Client: The target is a DUF7673 domain-containing protein from Acetobacteraceae.

Target sequence: MNEEAQKSLSNLISLSYGNDKYQICIKDFLLSWWDEVTFGIFDMHRLSCLDDEKRKDISNVFSYLCLTGFIYPSQSTPYFEKLERLANWEWENREELRTGEHIYG

Starting binder: GVLVLQIYIGMIKAQIAEVQGKIANAAAEKAENPGDSHAVERLQHSINFLSTKLAKLQAKLVRKKRELAEAEERERRRNQ

In silico complex, binder last:
Amino acid sequence: MNEEAQKSLSNLISLSYGNDKYQICIKDFLLSWWDEVTFGIFDMHRLSCLDDEKRKDISNVFSYLCLTGFIYPSQSTPYFEKLERLANWEWENREELRTGEHIYG
Amino acid sequence: GVLVLQIYIGMIKAQIAEVQGKIANAAAEKAENPGDSHAVERLQHSINFLSTKLAKLQAKLVRKKRELAEAEERERRRNQ
């Protein structure tokens, strides 16, 4: 992964830890790629809710995915572990929002 | 109370059923595409992730059922 795509992915992951509209949009984009069975497919029209800076980050990541053929990331990559942590956090977040229990579990 | 716990238990049961369905569908898709190594790896990872979550949900269900039984016992004692 090139340096620009790595920076964009790291920024998008860090922005995904929350429940603001833009945060939900970003993590749905990331998690639909990482595990669509668990998190569902992503509606690209939702990208209109992001500002230019966040859309630029999305574009950098998406360009990387296109260049790699949308192949599932190796478990040895550092961003696989970051995405897995985000997925675990989001699972607990959704469960807490559903039940009304503490958001951070 | 009793009513809130009954609602929680219903929600947990619904979530367990949803997760079990996702696991079954992913397993079926994996079996239909044995030569697609990327799909097999992706689907197996999803199955592993969901299986871990299923175990936690089942444990939570056991705990909530115990809490309900305790709440029902307290309610019976108050009505005596």

Consultant: The structures here are computed rather than measured, so every effect on binding is a prediction.

Client: The first round is F49→L. On the binder's second helix, F49 rests against target T38, F39, A87, N88 and W91. How does leucine do?

Consultant: It ranks far worse, and the model finds no reliable placement for the binder. Leucine is hydrophobic too, but probably cannot fill this pocket as a broad, flat ring does. The starting design remains the parent, the one we build on.

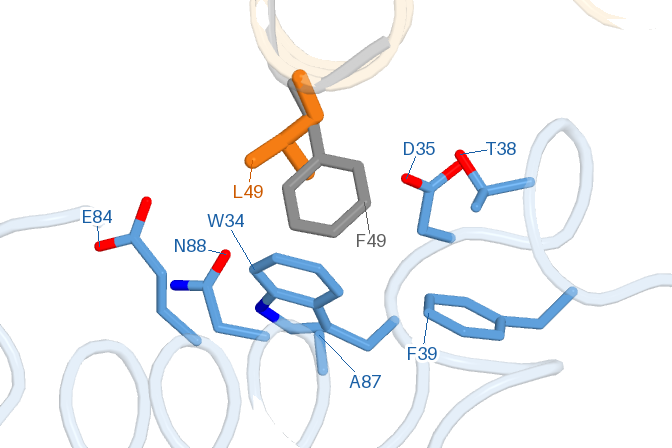
F49→L overlaid on the parent's pose near target T38, F39 and A87, with the old side chain gray, the new one orange and target residues blue. Only one of the repeated predictions is pictured each time, with dashes for its possible hydrogen bonds; the text goes by what most predictions agree on, which may be fewer bonds.

Client: What about K60→N, further along that helix? The lysine forms a salt bridge with target E95.

Consultant: The ranking hardly moves, so the parent stays. The shorter, neutral asparagine only grazes E95, which suggests that this bridge is dispensable.

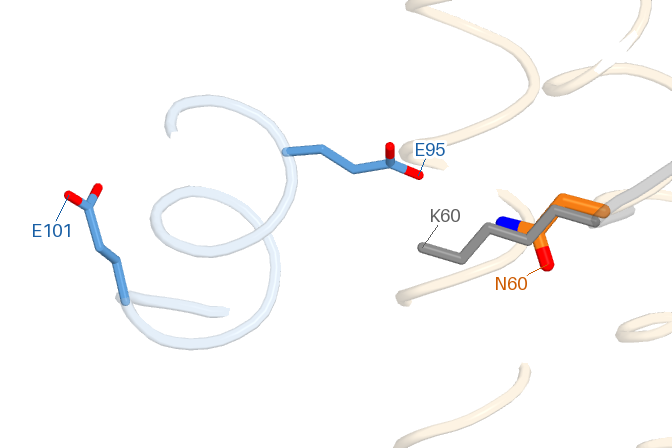
K60→N beside target E95 and E101.

Client: Next is K22→E/R42→E. K22, on the first helix, touches target V37 and hydrogen-bonds to the backbone of T38. R42, on the second, pairs with target E36 and lies against Y72.

Consultant: That is a large predicted loss, with no dependable pose to inspect. Both replacements reverse a positive charge, and repulsion from target D35 and E36 is plausible, but their effects cannot be separated.

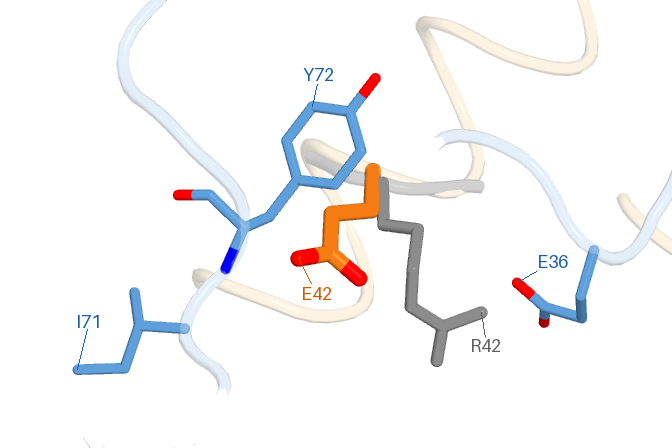
R42→E superimposed on the parent's pose, with target E36, I71 and Y72.

Client: And Q15→F? This first-helix glutamine only brushes target W91, E95 and R98.

Consultant: It ranks better and becomes the parent. The ring settles against all three, while binder Y8 and M11 gain contact with target G100, and binder I12 with target T99. Phenylalanine probably covers the tryptophan and the carbon stretches of the charged side chains more fully than glutamine does.

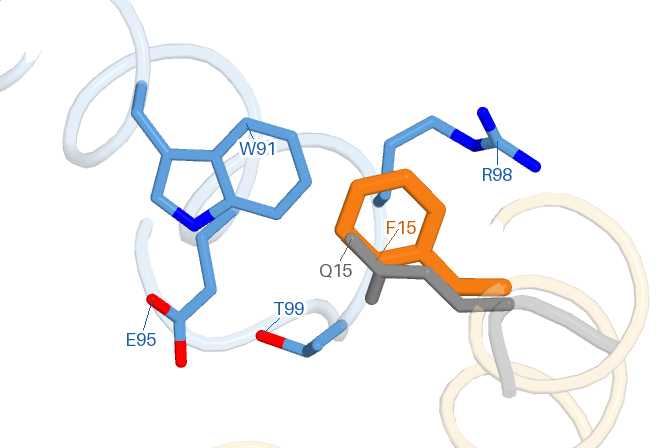
Q15→F among target W91, E95, R98 and T99.

Client: How does F49→D/K56→I fare? F49 sits among target T38, F39, A87 and W91, and K56, on the same helix, has a salt bridge to target E95.

Consultant: By the model, it is far less likely to bind, and no convincing complex emerges. Burying aspartate's charge in a largely nonpolar pocket is the likely problem, although the isoleucine may contribute.

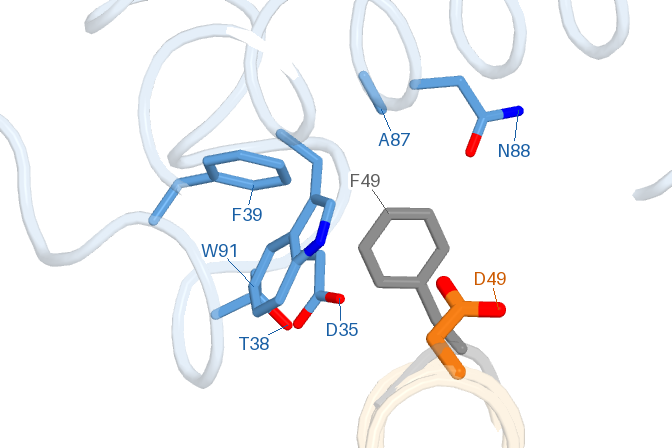
F49→D placed on the parent's pose, amid target T38, F39, A87 and W91.

Client: Take F15→Q/E18→D. F15 covers target W91, E95 and R98, and E18, a helical turn away, makes a salt bridge with that same arginine.

Consultant: The pair is expected to hurt. Glutamine only skims E95 and R98, the shorter aspartate has no lasting partner, and the contacts that binder Y8, M11 and I12 gained with F15 disappear. Undoing the phenylalanine probably explains at least part of the loss.

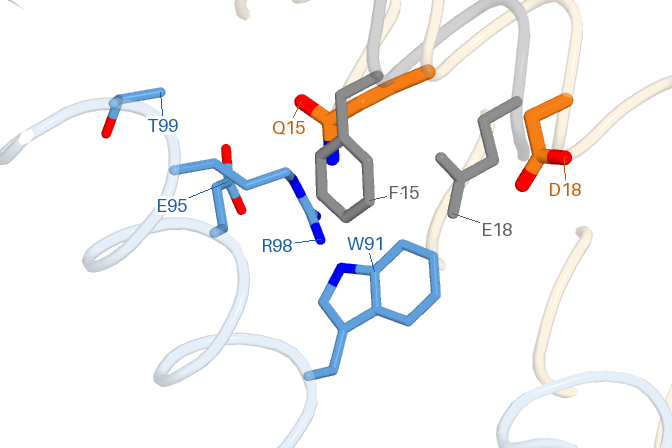
F15→Q/E18→D facing target W91, E95 and R98.

Client: What happens with M11→L? This first-helix methionine lies along target R98, T99 and G100.

Consultant: It ranks about level, and the parent keeps methionine. Leucine reaches only T99, and binder K60 loses its packing against target E95 and T99, but binder Y8 gains a hydrogen bond to the backbone of target G105. These shifts may offset each other.

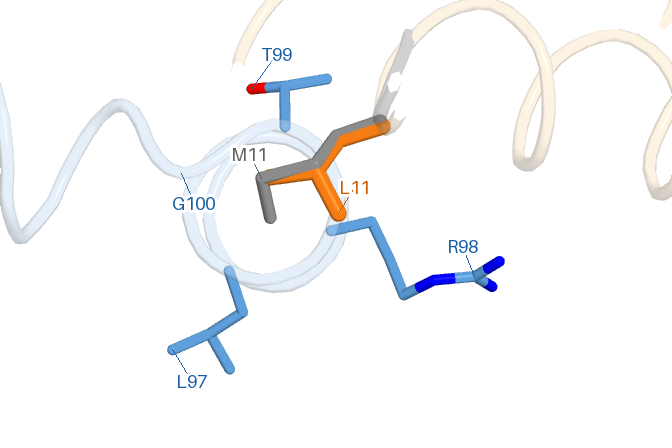
M11→L next to target R98, T99 and G100.

Client: Now K22→Y/S46→R. K22 bonds to the target's T38 backbone, while S46, on the second helix, hydrogen-bonds to target D35 and touches V37.

Consultant: This one ranks worse. The tyrosine leans on V37 and the arginine forms salt bridges with target D35 and E36. However, binder R42 loses its own bridge to E36, and binder H45 trades its contact with target W34 and hydrogen bond to Y72 for contact with Q75. The larger side chains may be displacing useful neighbors.

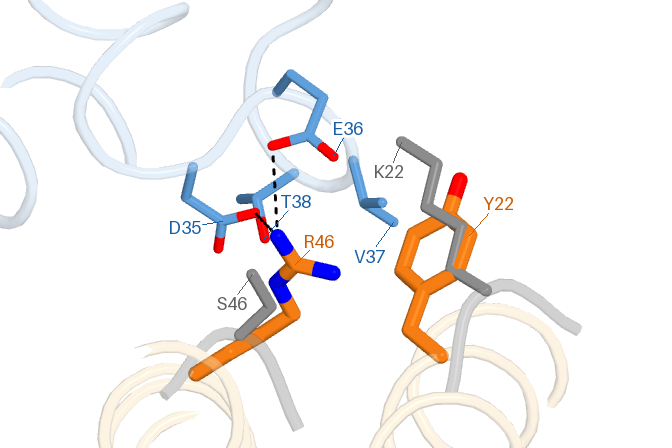
K22→Y/S46→R with target D35, E36, V37 and T38.

Client: What of F15→D/F49→Y? Both rings touch target W91, with F15 also on target E95 and R98, and F49 on T38, F39 and A87.

Consultant: The predicted loss is large. Aspartate pairs with R98, but the ring's packing goes, as do the nearby contacts that came with it. Tyrosine stays in the pocket and hydrogen-bonds to target A87 and N88, yet no longer meets W91. New polar bonds seem a poor exchange for covering that tryptophan, though neither replacement can be blamed alone.

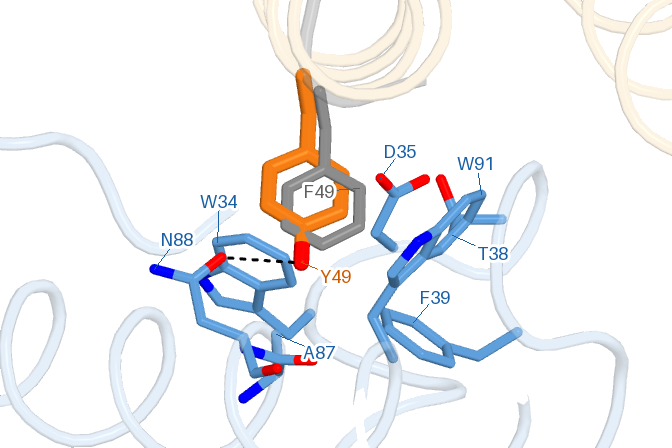
F49→Y surrounded by target W34, T38, F39, A87, N88 and W91.

Client: Suppose we make S46→I, replacing the serine that bonds to target D35 and touches V37.

Consultant: The prediction is essentially unchanged, as is the parent. Isoleucine rests on both residues, while binder K22 and R42 gain hydrogen bonds to the target backbone at V37 and W33, respectively. These contacts may make up for the missing hydroxyl.

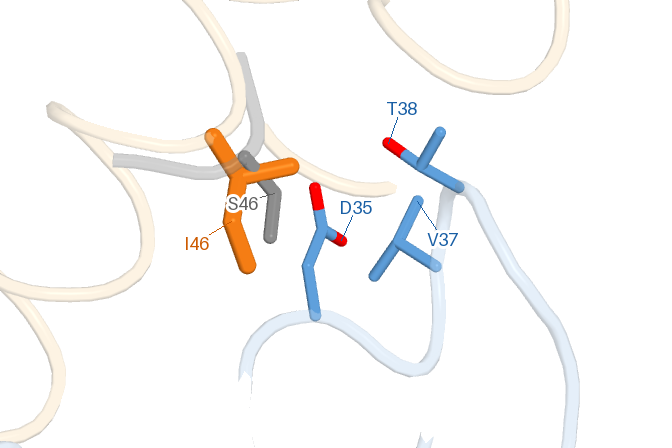
S46→I alongside target D35, V37 and T38.

Client: And E41→L/K56→A, both on the second helix? E41 lies against target Y72, and K56 pairs with target E95.

Consultant: Neither a gain nor a loss is predicted, so the parent stands. Leucine keeps the Y72 contact, and alanine has no stable contact with the target. Apparently neither charge is essential.

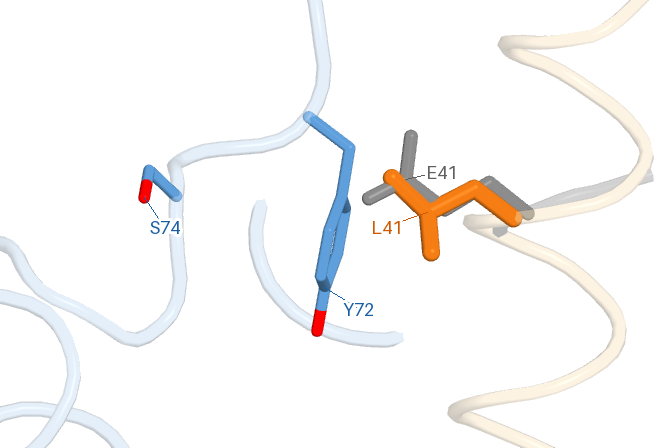
E41→L near target Y72 and S74.

Client: How about E18→Q alone? The glutamate forms the salt bridge with target R98.

Consultant: It ranks far worse. Glutamine lies against target V37 instead, binder K22 loses its bond to target T38, and binder M11 and K60 lose packing on target G100 and E95. Since the two side chains are similar in size, the charge probably helps hold the binder in position.

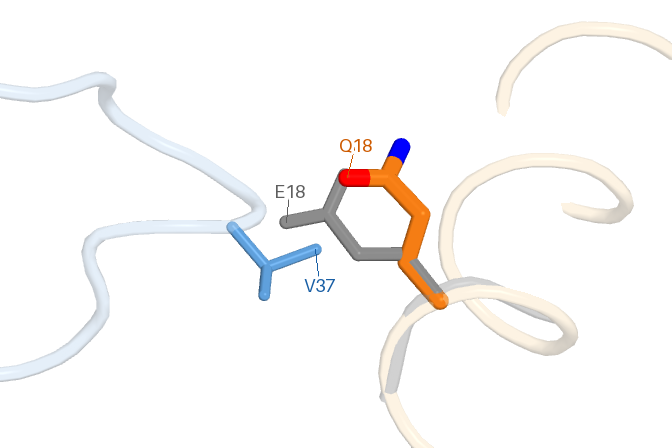
E18→Q by target V37, with the parent binder overlaid on the new pose.

Client: Then consider E18→Q/K56→E. In the parent, these positions bridge to target R98 and E95, respectively.

Consultant: The model again makes binding much less likely. Glutamine manages a hydrogen bond to R98, but the new glutamate sits near target E92, another negative charge, and binder M11 and I12 lose contact with target G100 and T99. E18→Q is a large loss by itself, so any added cost of repulsion is uncertain.

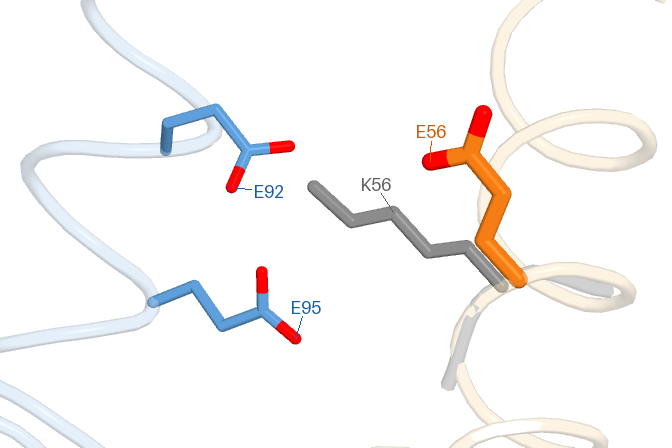
K56→E with target E92 and E95.

Client: What does K56→H do on its own, replacing the lysine paired with target E95?

Consultant: It ranks about the same and is not carried forward. Histidine makes no persistent contact, which supports the idea that this bridge matters much less than the one from binder E18.

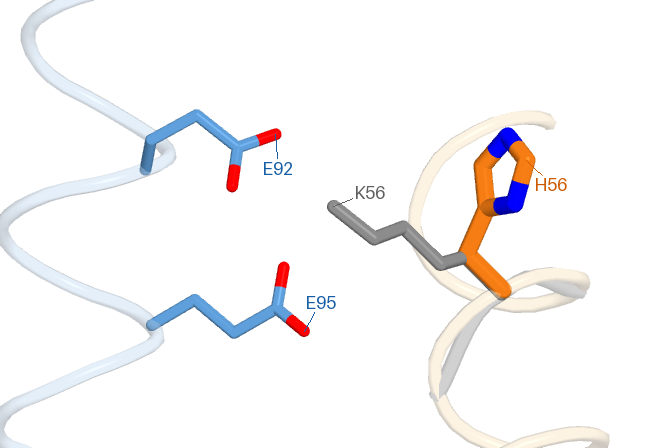
K56→H opposite target E92 and E95.

Client: Next comes F49→L/L57→R. F49 occupies its pocket by target F39 and W91, and L57, two turns along, touches target E95.

Consultant: It is expected to hurt badly, and the binder has no trustworthy pose. F49→L alone does the same, so we learn little about the arginine except that it offers no rescue.

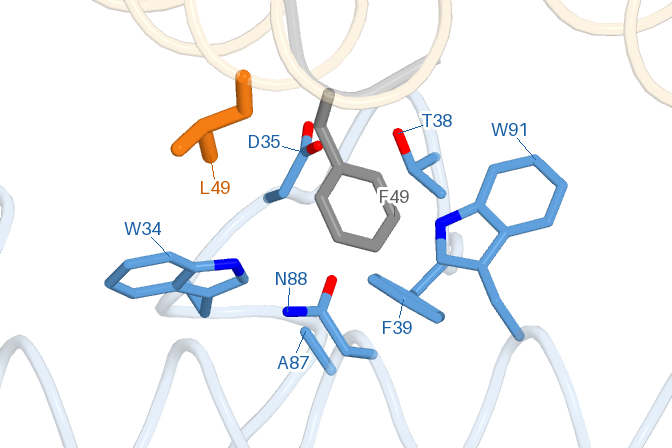
F49→L among target T38, F39, A87 and W91.

Client: And S46→A/F49→K? S46 contacts target D35 and V37, and F49 meets target T38, F39, A87 and W91.

Consultant: That ranks far below the parent. Alanine keeps only V37, while lysine forms a salt bridge with target E84 and a hydrogen bond with N88. Binder H45 also slips off target W34. Losing the ring's packing is the likelier cause, since S46→I suggests the serine's hydroxyl can be spared.

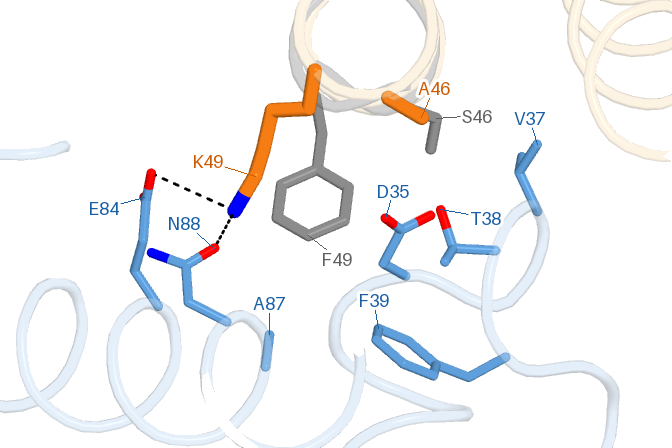
S46→A/F49→K with target D35, V37, E84 and N88.

Client: What about Y8→Q/K64→R? Y8, on the first helix, rests on target G100 and Y104. K64, on the second, scarcely reaches target E101.

Consultant: This is a predicted gain, and it becomes the parent. Glutamine stays against G100 and hydrogen-bonds to its backbone, while arginine forms a salt bridge with E101. Binder V19 and K60 lose packing on target W91 and E95, respectively. A better polar match to the target's G100–E101 loop may outweigh that, though the credit belongs to the pair.

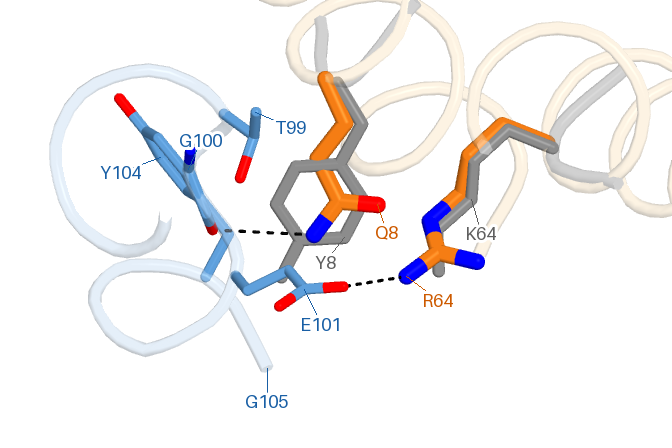
Y8→Q/K64→R beside target G100, E101 and Y104.

Client: From that parent, how does M11→L/T52→S do? M11 spans target R98, T99 and G100, while T52, on the second helix, has no regular target partner.

Consultant: The two designs rank about equally, so the parent is kept. Leucine again touches only T99, and serine finds no partner either. Methionine's extra reach seems to add little.

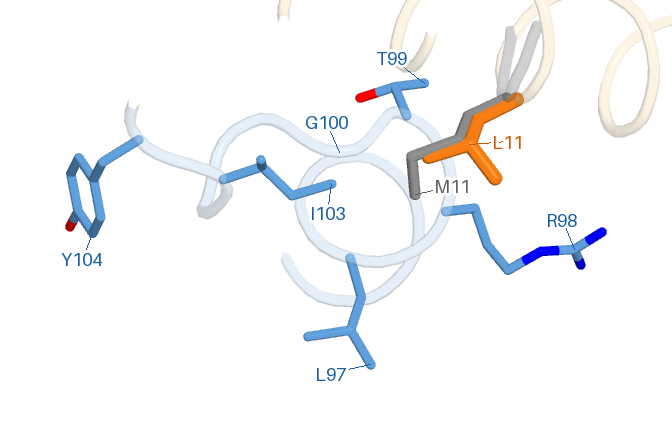
M11→L near target R98, T99, G100 and Y104.

Client: Which design comes out best overall?

Consultant: The one carrying Y8→Q/Q15→F/K64→R. It ranks far better than the start, and its interface is predicted with confidence.

Final binder: GVLVLQIQIGMIKAFIAEVQGKIANAAAEKAENPGDSHAVERLQHSINFLSTKLAKLQAKLVRRKRELAEAEERERRRNQ

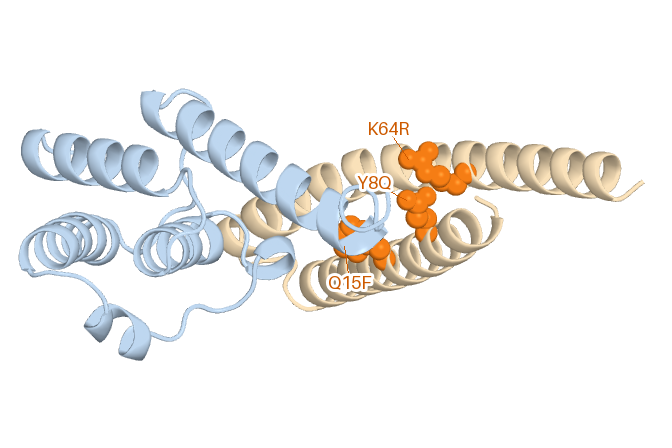
The final complex, with the target pale blue, the binder pale orange and the side chains from Y8→Q/Q15→F/K64→R as orange spheres.

Client: So what does this target want from a binder?

Consultant: The predictions favor phenylalanines at binder positions 15 and 49, both against target W91, and a glutamate at 18 paired with target R98. They also favor glutamine at 8 together with arginine at 64, facing target G100 and E101. Binder K22, R42 and H45 appear to support the other end of the interface, though none is changed alone. There is more freedom at binder positions 11, 41, 52, 56 and 60, and 46 accepts isoleucine.

They argue against replacing either phenylalanine, neutralizing E18, making 22 and 42 both acidic, or combining tyrosine at 22 with arginine at 46. Extra salt bridges are not expected to help when they cost the binder its aromatic packing.